Side-chain replacements in an antibody Fv modelled against a helix-turn-helix regulator

The target is a helix-turn-helix transcriptional regulator from Eubacteriales, or possibly one domain of it.

Target sequence: MISYKPLWKLLIDHNMTKTDLQRAIKCSSNTIGKMTRGETISMKNLIEICELFNCQLSDIAIIENDKKIIEND

Starting Fv, with heavy (HC) and light (LC) chains each numbered sequentially: VH: QVQLQQPGAELVKPGASVKLSCKASGYTSIRYVMNWVKQRPGQGLEWIGNIYVHFLFINYNERFKSKATLTVDTSSSTAYMQLSSLTSDDSAVYYCARQEQRNLEGFYWGQGTLVTVSA VL: EIVMTQAAPSVPVTPGESVSISCRSSKSLLLSTGNNELYWFLQRPGQSPQLLIYRATERASGVPDRFSGSGSGTAFTLRISRVEAEDVGVYYCLQMSVLQDTFGAGTKLELK

Predicted structure:
């Protein structure tokens, strides 16, 4: 399962919101929504994010083990 | 090898505006950040702002938000900074400084434009 | 705003000696990527600045190996071993960790 938790932390590092990211790379709100839900997005979008922050793919997304996903109600 | 060309000097009157240019030559792309930096005679470097050219994403130092406007013409590989409502405090050397987004050691400076605001 | 402090405004040195120039930041420059967004520049008399060190420790192409950068978080050092006459000038640190970049005030390296 893909996680964008590294990206959200990187936004905090830069004092950016998700809306700021959308405006900076000019992606759709659907793309932001997919990342928020842990869904895949295009490799082009991933490359643009890495270029904005001058970082690597592993700096913005990781693969998490499914057994660690425990949600409280 | 990117080279940045800036006019050597600009003499301007108080209250006027000036638009400083920074033209890139050599191999260039739009995947760079153009920074603008002020240096008064005998003083240190002061960051004015930058523009992420590929993204058209602009950031300003709060102290320069009402003074400087950053733009770019990608077709001519030229970045611009307009300084408005000039006063003697604006007399300084203004550098453009370009950082490549795909090669961090690619960080190039123009020779600077000396702006003199004469009463 | 992140404040960058270079405590020494000038450092006298004899050619052949080693010197260290310090730079401190008011907030950590260490990003979640593991990178420190700290850059060192030299401005020789009458010249434009030039990049020496990027991301705290990486020497730019063409910079002599007597220049080295170290540090992490809030404290950074530029070391110059075997100082030469061409090393005279003002050394600036720059943070690029947030969207508001900030220079230190500079440290002038002077020959005795």
């Amino acid at each position: 399962m893909i996680s964008y938790k590294p990206l959200w932390k990187l936004l905090i590092d830069h004092n950016m919101t998700k809306t700021d990211l959308q405006r900076a790379i000019k992606c759709s709100s659907n793309t932001i929504g997919k990342m928020t839900r842990g869904e895949t997005i295009s490799m082009k979008n991933l490359i643009e994010i890495c270029e904005l922050f001058n970082c690597q793919l592993s700096d913005i997304a990781i693969i998490e083990n499914d057994k660690k996903i425990i949600e409280n109600d | 090898q990117v080279q940045l060309q800036q006019p050597g000097a600009e003499l301007v009157k108080p209250g006027a505006s000036v638009k400083l240019s920074c033209k890139a030559s050599g191999y260039t792309s739009i995947r760079y950040v153009m920074n603008w930096v002020k240096q008064r005679p005998g003083q240190g470097l002061e960051w004015i702002g930058n523009i992420y050219v590929h993204f058209l994403f602009i950031n300003y130092n709060e102290r320069f938000k009402s003074k400087a406007t950053l733009t770019v013409d990608t077709s001519s590989s030229t970045a611009y900074m307009q300084l408005s409502s000039l006063t003697s405090d604006d007399s300084a050397v203004y550098y453009c400084a370009r950082q490549e987004q795909r090669n961090l050691e690619g960080f190039y400076w123009g020779q600077g434009t000396l702006v003199t605001v004469s009463a | 705003e992140i404040v960058m402090t270079q405590a020494a405004p000038s450092v006298p040195v004899t050619p052949g000696e080693s010197v260290s120039i310090s730079c401190r930041s008011s907030k950590s420059l260490l990003l979640s990527t593991g990178n420190n967004e700290l850059y060192w520049f030299l401005q020789r008399p009458g010249q434009s600045p030039q990049l020496l060190i990027y991301r705290a420790t990486e020497r730019a192409s063409g910079v002599p190996d007597r220049f080295s950068g170290s540090g992490s978080g809030t404290a950074f050092t530029l070391r110059i071993s075997r100082v030469e006459a061409e090393d005279v000038g003002v050394y600036y640190c720059l943070q690029m960790s947030v969207l508001q970049d900030t220079f230190g005030a500079g440290t002038k390296l002077e020959l005795k």

All structures, and all judgments of whether binding rises, falls or holds, come from computation rather than measurement.

Isoleucine in place of HC Tyr52 leaves a predicted binder about as good as the starting one. The tyrosine in CDR-H2 packs against target Leu52, which isoleucine only grazes. New contacts from LC Leu31 to target Leu10 and His14 may compensate. The starting sequence remains the working design.

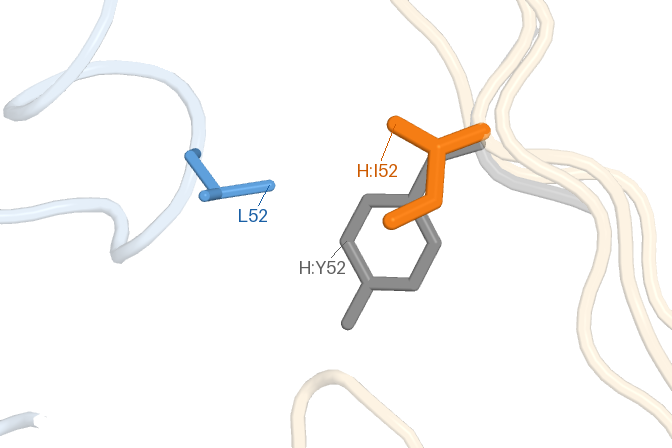
Isoleucine in place of HC Tyr52 near target Leu52, with the old side chain gray, the new one orange and target residues blue. Throughout, dashed lines are the polar contacts of just the one model drawn; some don't hold up in repeat predictions, and the text doesn't count them.

Phenylalanine in place of HC Leu104, with glutamate in place of LC Thr33, gives much poorer predicted binding. The original residues rest on target Asn54 and on target Leu10 and Asp59, respectively, but the mutant cannot be placed reliably. Glutamate could repel Asp59, although either replacement may be responsible.

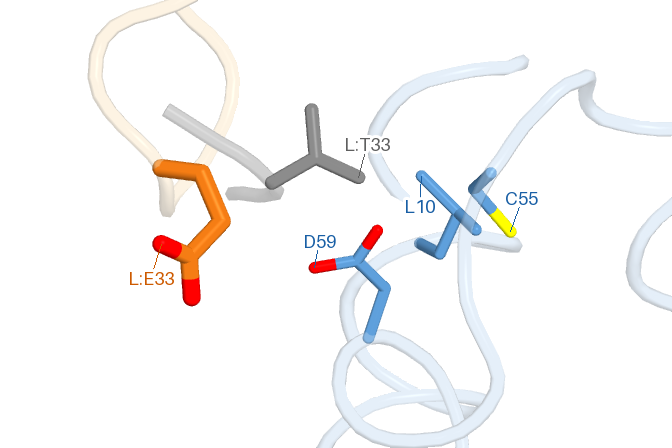
Glutamate in place of LC Thr33, overlaid on the earlier pose with target Leu10, Cys55 and Asp59.

For serine in place of HC Arg31 and glycine in place of LC Leu31, the prediction is, in a word, worse. The arginine forms salt bridges with target Glu48 and Glu51, and the leucine lies against target Asp13. Neither small substitute keeps a stable contact, and the pose shifts, suggesting that reach matters at one or both sites.

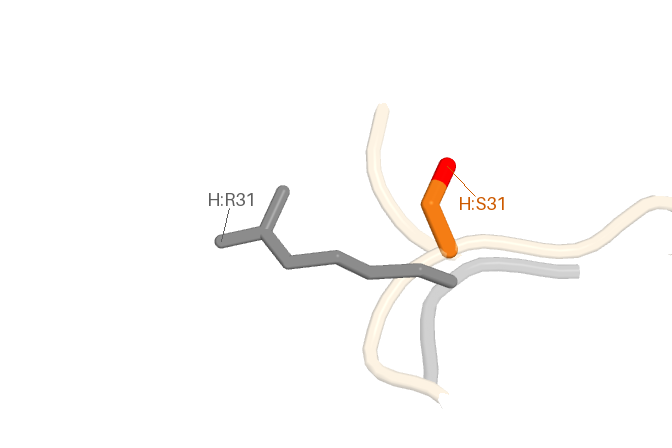
Serine in place of HC Arg31, with the old binder overlaid on the new pose and no target residue close enough to draw.

Lysine in place of HC Leu104, within CDR-H3, is predicted to disfavor binding. Leucine packs against target Asn54, whereas lysine only brushes target Ile12 in a different pose. The charge may be unsuited to this site, though the rearrangement obscures the cause.

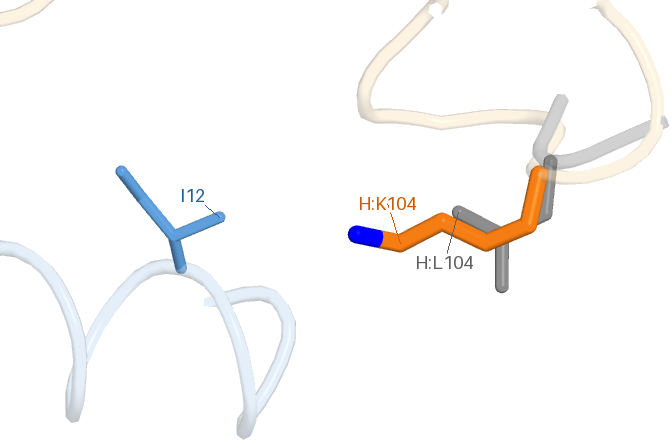
Lysine in place of HC Leu104 near target Ile12, with the old binder overlaid on the new pose.

Proline in place of LC Leu31, with threonine in place of LC Ser97, leaves a weaker predicted binder. The leucine's packing on target Asp13 disappears, as does the serine's faint contact with target Asp13 and His14. The pose shifts, and HC Arg31 and HC His54 release target Glu48, so light-chain changes appear able to unsettle the heavy chain's hold.

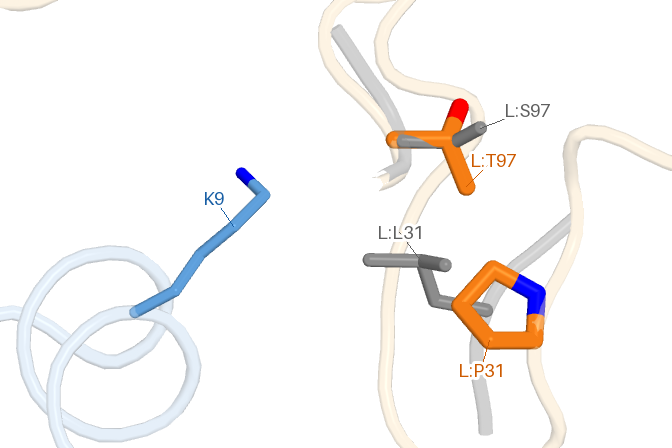
Proline and threonine in place of LC Leu31 and LC Ser97 near target Lys9, with the old binder overlaid on the new pose.

With tyrosine in place of HC His54 and arginine in place of LC Ser97, predicted binding is essentially unaffected. The pose nevertheless differs. Histidine hydrogen-bonds to target Glu48, whereas tyrosine packs on target Thr17 and bonds to the backbone of target Lys18; the arginine's backbone bonds to target Lys9. This alternative arrangement is not carried forward.

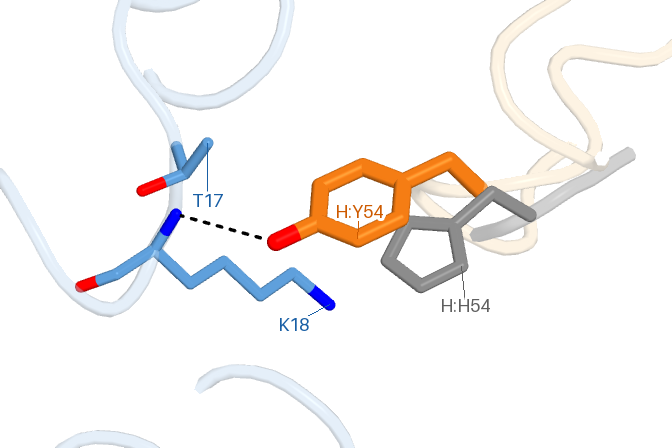
Tyrosine in place of HC His54 beside target Thr17 and Lys18, with the old binder overlaid on the new pose.

Glutamate in place of HC Phe55, with glutamine in place of LC Ser32, is computed to be far worse. No dependable pose emerges. The phenylalanine covers target Ala24, Ile25, Glu48, Glu51 and Leu52, and the serine hydrogen-bonds to target Asp13. A carboxylate would plausibly suit neither the greasy nor the acidic part of the phenylalanine's site, but the glutamine may also contribute.

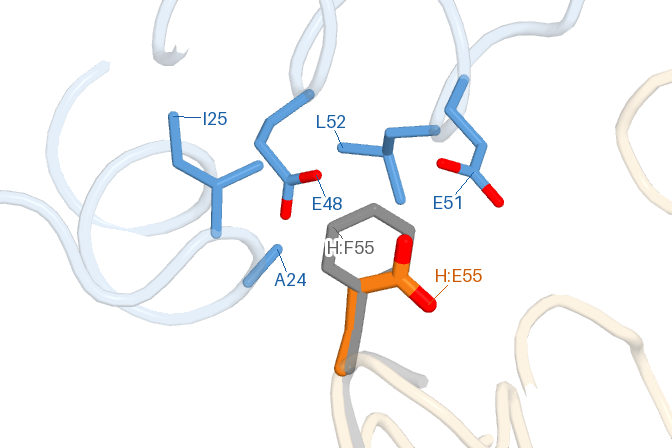
Glutamate in place of HC Phe55, overlaid on the earlier pose with target Ala24, Ile25, Glu48, Glu51 and Leu52.

Lysine in place of HC His54, with tyrosine in place of HC Gln101, has a neutral influence on predicted binding. Lysine turns a hydrogen bond to target Glu48 into salt bridges with target Glu48 and Glu51. Tyrosine still packs on Glu51 but lacks the glutamine's hydrogen bonds, while HC Arg31 loses its bridge to Glu48 and HC Arg102 its bridge to Glu51. Gains and losses may cancel, and the working design is unchanged.

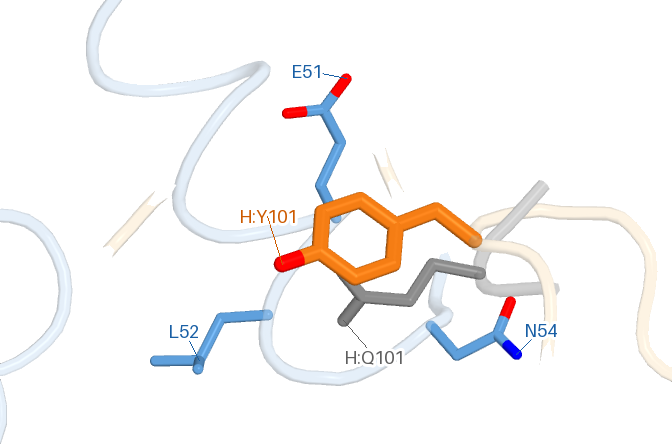
Tyrosine in place of HC Gln101 beside target Glu51, Leu52 and Asn54.

Valine in place of LC Leu31 leaves a much weaker predicted binder. Leucine reaches target Asp13 from CDR-L1, but with valine the complex has no trustworthy pose. Both are hydrophobic, so the length or branching of the side chain probably matters.

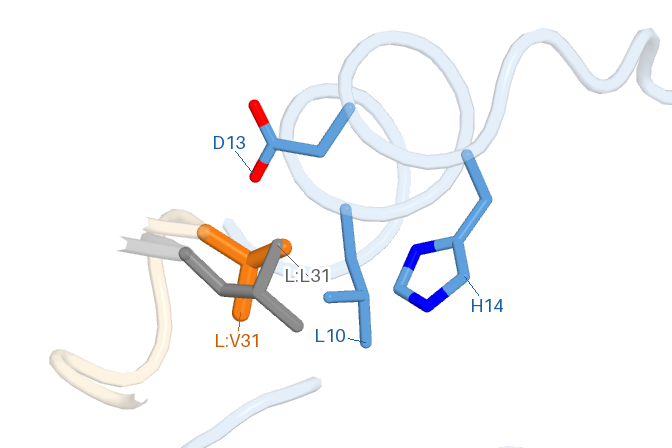
Valine in place of LC Leu31, with target Leu10, Asp13 and His14.

Tryptophan in place of HC Phe55 brings improved predicted binding. The indole covers the same target residues, Ala24, Ile25, Glu48, Glu51 and Leu52, and hydrogen-bonds to Glu48, although a backbone bond to target Lys26 is no longer seen. A broader ring with a hydrogen-bond donor seems well matched to a hydrophobic patch edged by acids. This mutant becomes the working design.

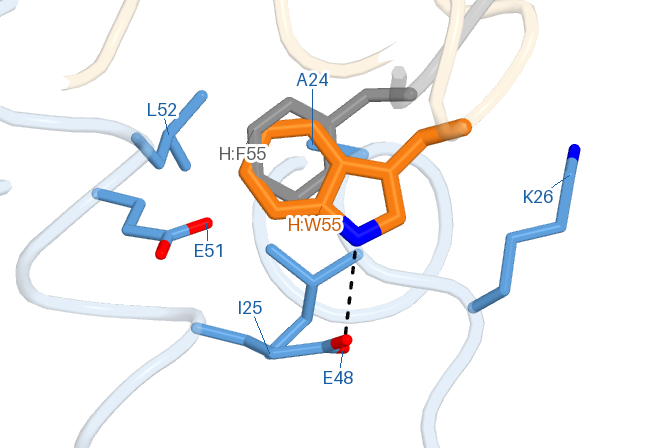
Tryptophan in place of HC Phe55 among target Ala24, Ile25, Lys26, Glu48, Glu51 and Leu52.

For leucine in place of HC Tyr52 and tyrosine in place of LC Ser97, the computed verdict is far worse. Leucine scarcely reaches target Leu52, and the new tyrosine, like the serine, only skims target Asp13 and His14. HC Trp55 loses its packing on target Ile25 and Glu48, which may explain the decline without showing which replacement causes it.

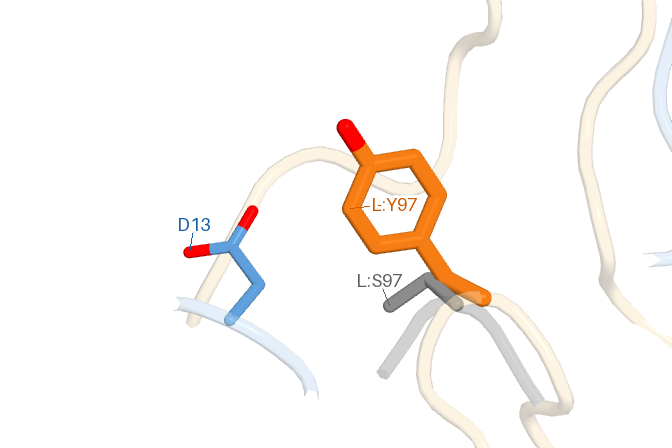
Tyrosine in place of LC Ser97 near target Asp13, with the old binder overlaid on the new pose.

Leucines in place of HC Gln101 and HC Arg102, within CDR-H3, are predicted to favor binding. Position 101 exchanges a backbone hydrogen bond to target Asn54 for packing on target Glu51. Position 102 gives up its salt bridge with Glu51, but packs against target Cys50, Glu51 and Asn54 and bonds to Asn54 through its backbone. Close nonpolar contact apparently outweighs the lost charge pair. Both replacements enter the working design, their separate contributions unknown.

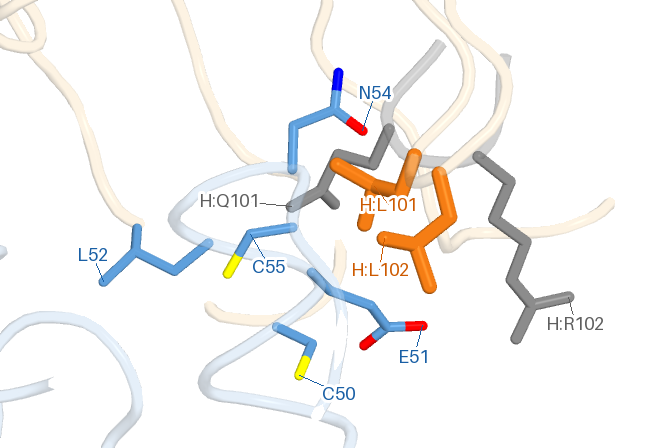
Leucines in place of HC Gln101 and HC Arg102 beside target Cys50, Glu51, Leu52, Asn54 and Cys55.

Serine in place of HC Tyr52 leaves a far weaker predicted binder. Contact with target Leu52 vanishes, and HC Leu102 comes away from target Cys50. Isoleucine was tolerated in the starting design despite little contact, so some bulk here may serve to support neighboring residues as well as to touch the target.

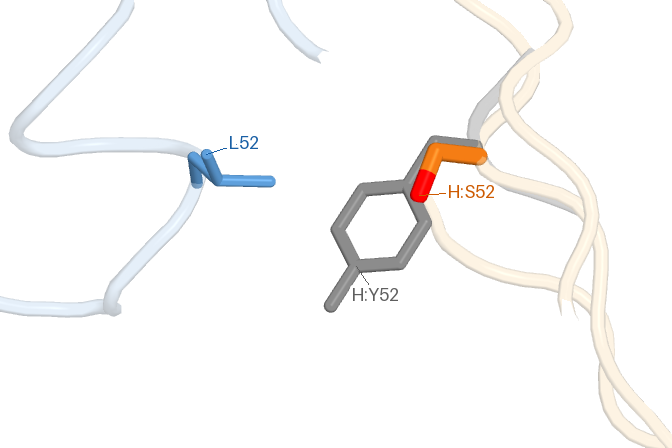
Serine in place of HC Tyr52, with target Leu52.

Leucine in place of HC Phe57 results in poorer predicted binding. The ring spans target Ala24 and Leu52, whereas leucine retains only Ala24. LC Val98 gains contacts, but HC Leu102 loses target Cys50 and LC Ser97 loses a backbone hydrogen bond to target His14. The aromatic ring seems better able to cover this patch.

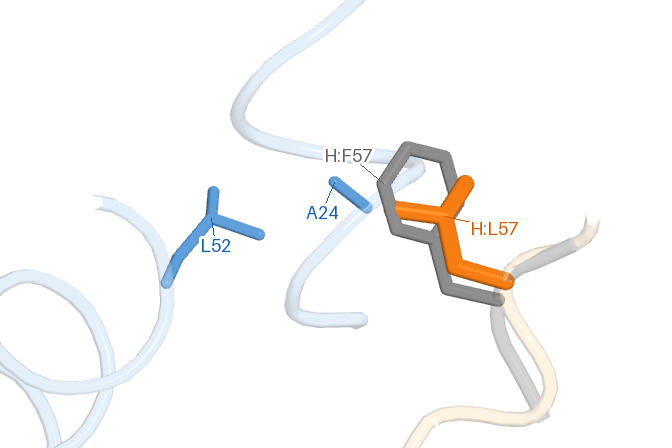
Leucine in place of HC Phe57, with target Ala24 and Leu52.

Lysine in place of HC His54, now on its own, is predicted to be better. The histidine's hydrogen bond to target Glu48 gives way to packing on that residue and salt bridges with target Glu48 and Glu51, as befits a long, positive side chain. No other contacts are lost, unlike in the earlier mutant with HC Tyr101; that partner or the different background may have masked the benefit. The lysine joins the working design.

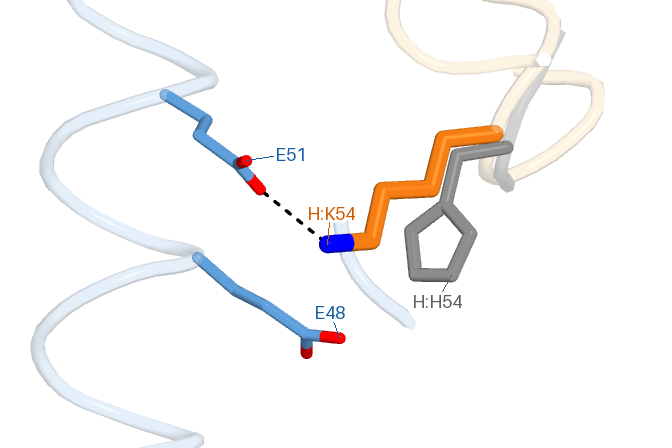
Lysine in place of HC His54 beside target Glu48 and Glu51.

Leucine in place of LC Arg55, with valine in place of LC Leu99, strongly disfavors binding in the model. Valine preserves the packing on target Met16, but leucine cannot reproduce the arginine's hydrogen bond to the backbone of target Asn54. HC Phe57 also loses target Leu52, and HC Leu102 loses target Cys50. The missing bond is a plausible cause, though neither replacement is tested alone.

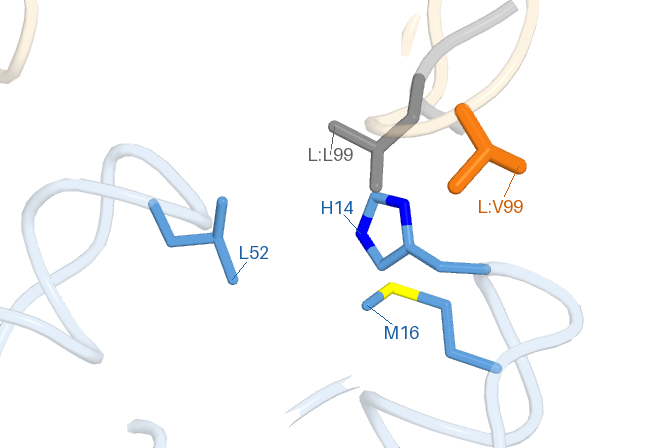
Valine in place of LC Leu99, with target His14, Met16 and Leu52.

Glutamate in place of LC Leu31 leaves a much weaker predicted binder. It keeps the packing on target Asp13 and adds packing and a hydrogen bond to target His14, while HC Leu102 loses target Cys50. Placing a carboxylate beside Asp13 may cost more than the new contacts return. Together with the valine mutant, this suggests a need for both leucine's shape and its lack of charge.

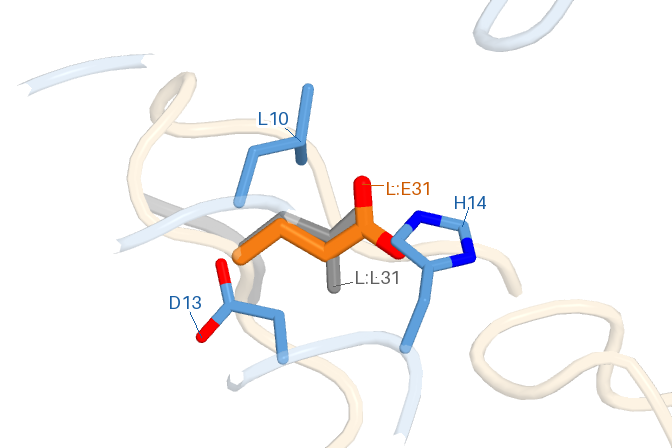
Glutamate in place of LC Leu31, with target Leu10, Asp13 and His14.

Threonine in place of HC Ile58 leaves predicted binding essentially unaffected. Neither residue makes lasting contact with the target, consistent with a CDR-H2 position outside the interface. The working design keeps its isoleucine.

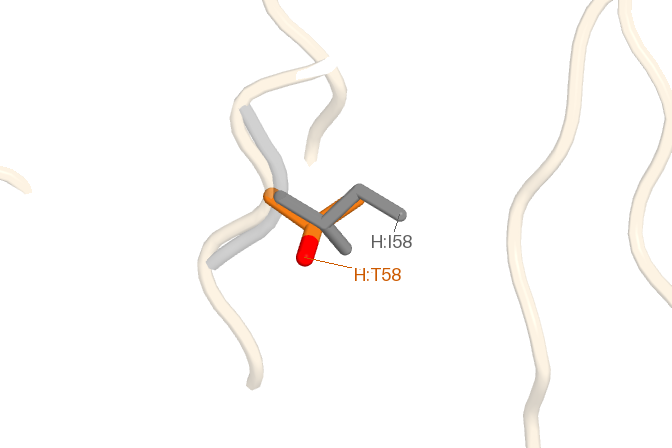
Threonine in place of HC Ile58, with no target residue close enough to draw.

The best design overall carries HC Lys54, HC Trp55, HC Leu101 and HC Leu102 with the original light chain. It is predicted to bind far better than the starting Fv, and its interface is modelled with confidence.

Final sequence: VH: QVQLQQPGAELVKPGASVKLSCKASGYTSIRYVMNWVKQRPGQGLEWIGNIYVKWLFINYNERFKSKATLTVDTSSSTAYMQLSSLTSDDSAVYYCARQELLNLEGFYWGQGTLVTVSA VL: EIVMTQAAPSVPVTPGESVSISCRSSKSLLLSTGNNELYWFLQRPGQSPQLLIYRATERASGVPDRFSGSGSGTAFTLRISRVEAEDVGVYYCLQMSVLQDTFGAGTKLELK

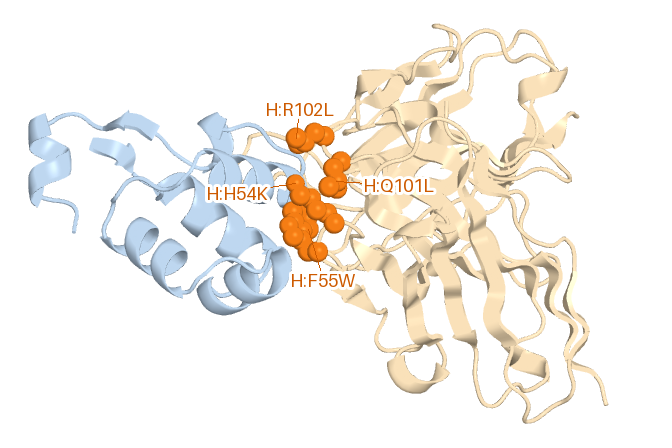
The whole final complex, with the target pale blue, the binder pale orange and side chains that differ from the start as orange spheres.

The predictions favor broad aromatic cover of target Ala24, Ile25 and Leu52, supplied by tryptophan at HC 55, phenylalanine at HC 57 and tyrosine at HC 52. The adjoining target Glu48 and Glu51 suit a lysine at HC 54, with HC Arg31 also pairing with Glu51. Around target Cys50, Glu51 and Asn54, the preference is for nonpolar packing by leucines at HC 101, 102 and 104. On the light chain, the favored arrangement keeps Leu31 and a hydrogen-bonding Ser32 at target Asp13, Thr33 at target Leu10 and Asp59, Arg55 at the backbone of target Asn54, and Leu99 at target Met16, although only Leu31 is probed alone.

The predictions argue against serine at HC 52, leucine at HC 57, lysine at HC 104, and valine or glutamate at LC 31. More broadly, they discourage acidic side chains facing the target's own acids, though the evidence at HC 55 and LC 33 comes only from paired replacements.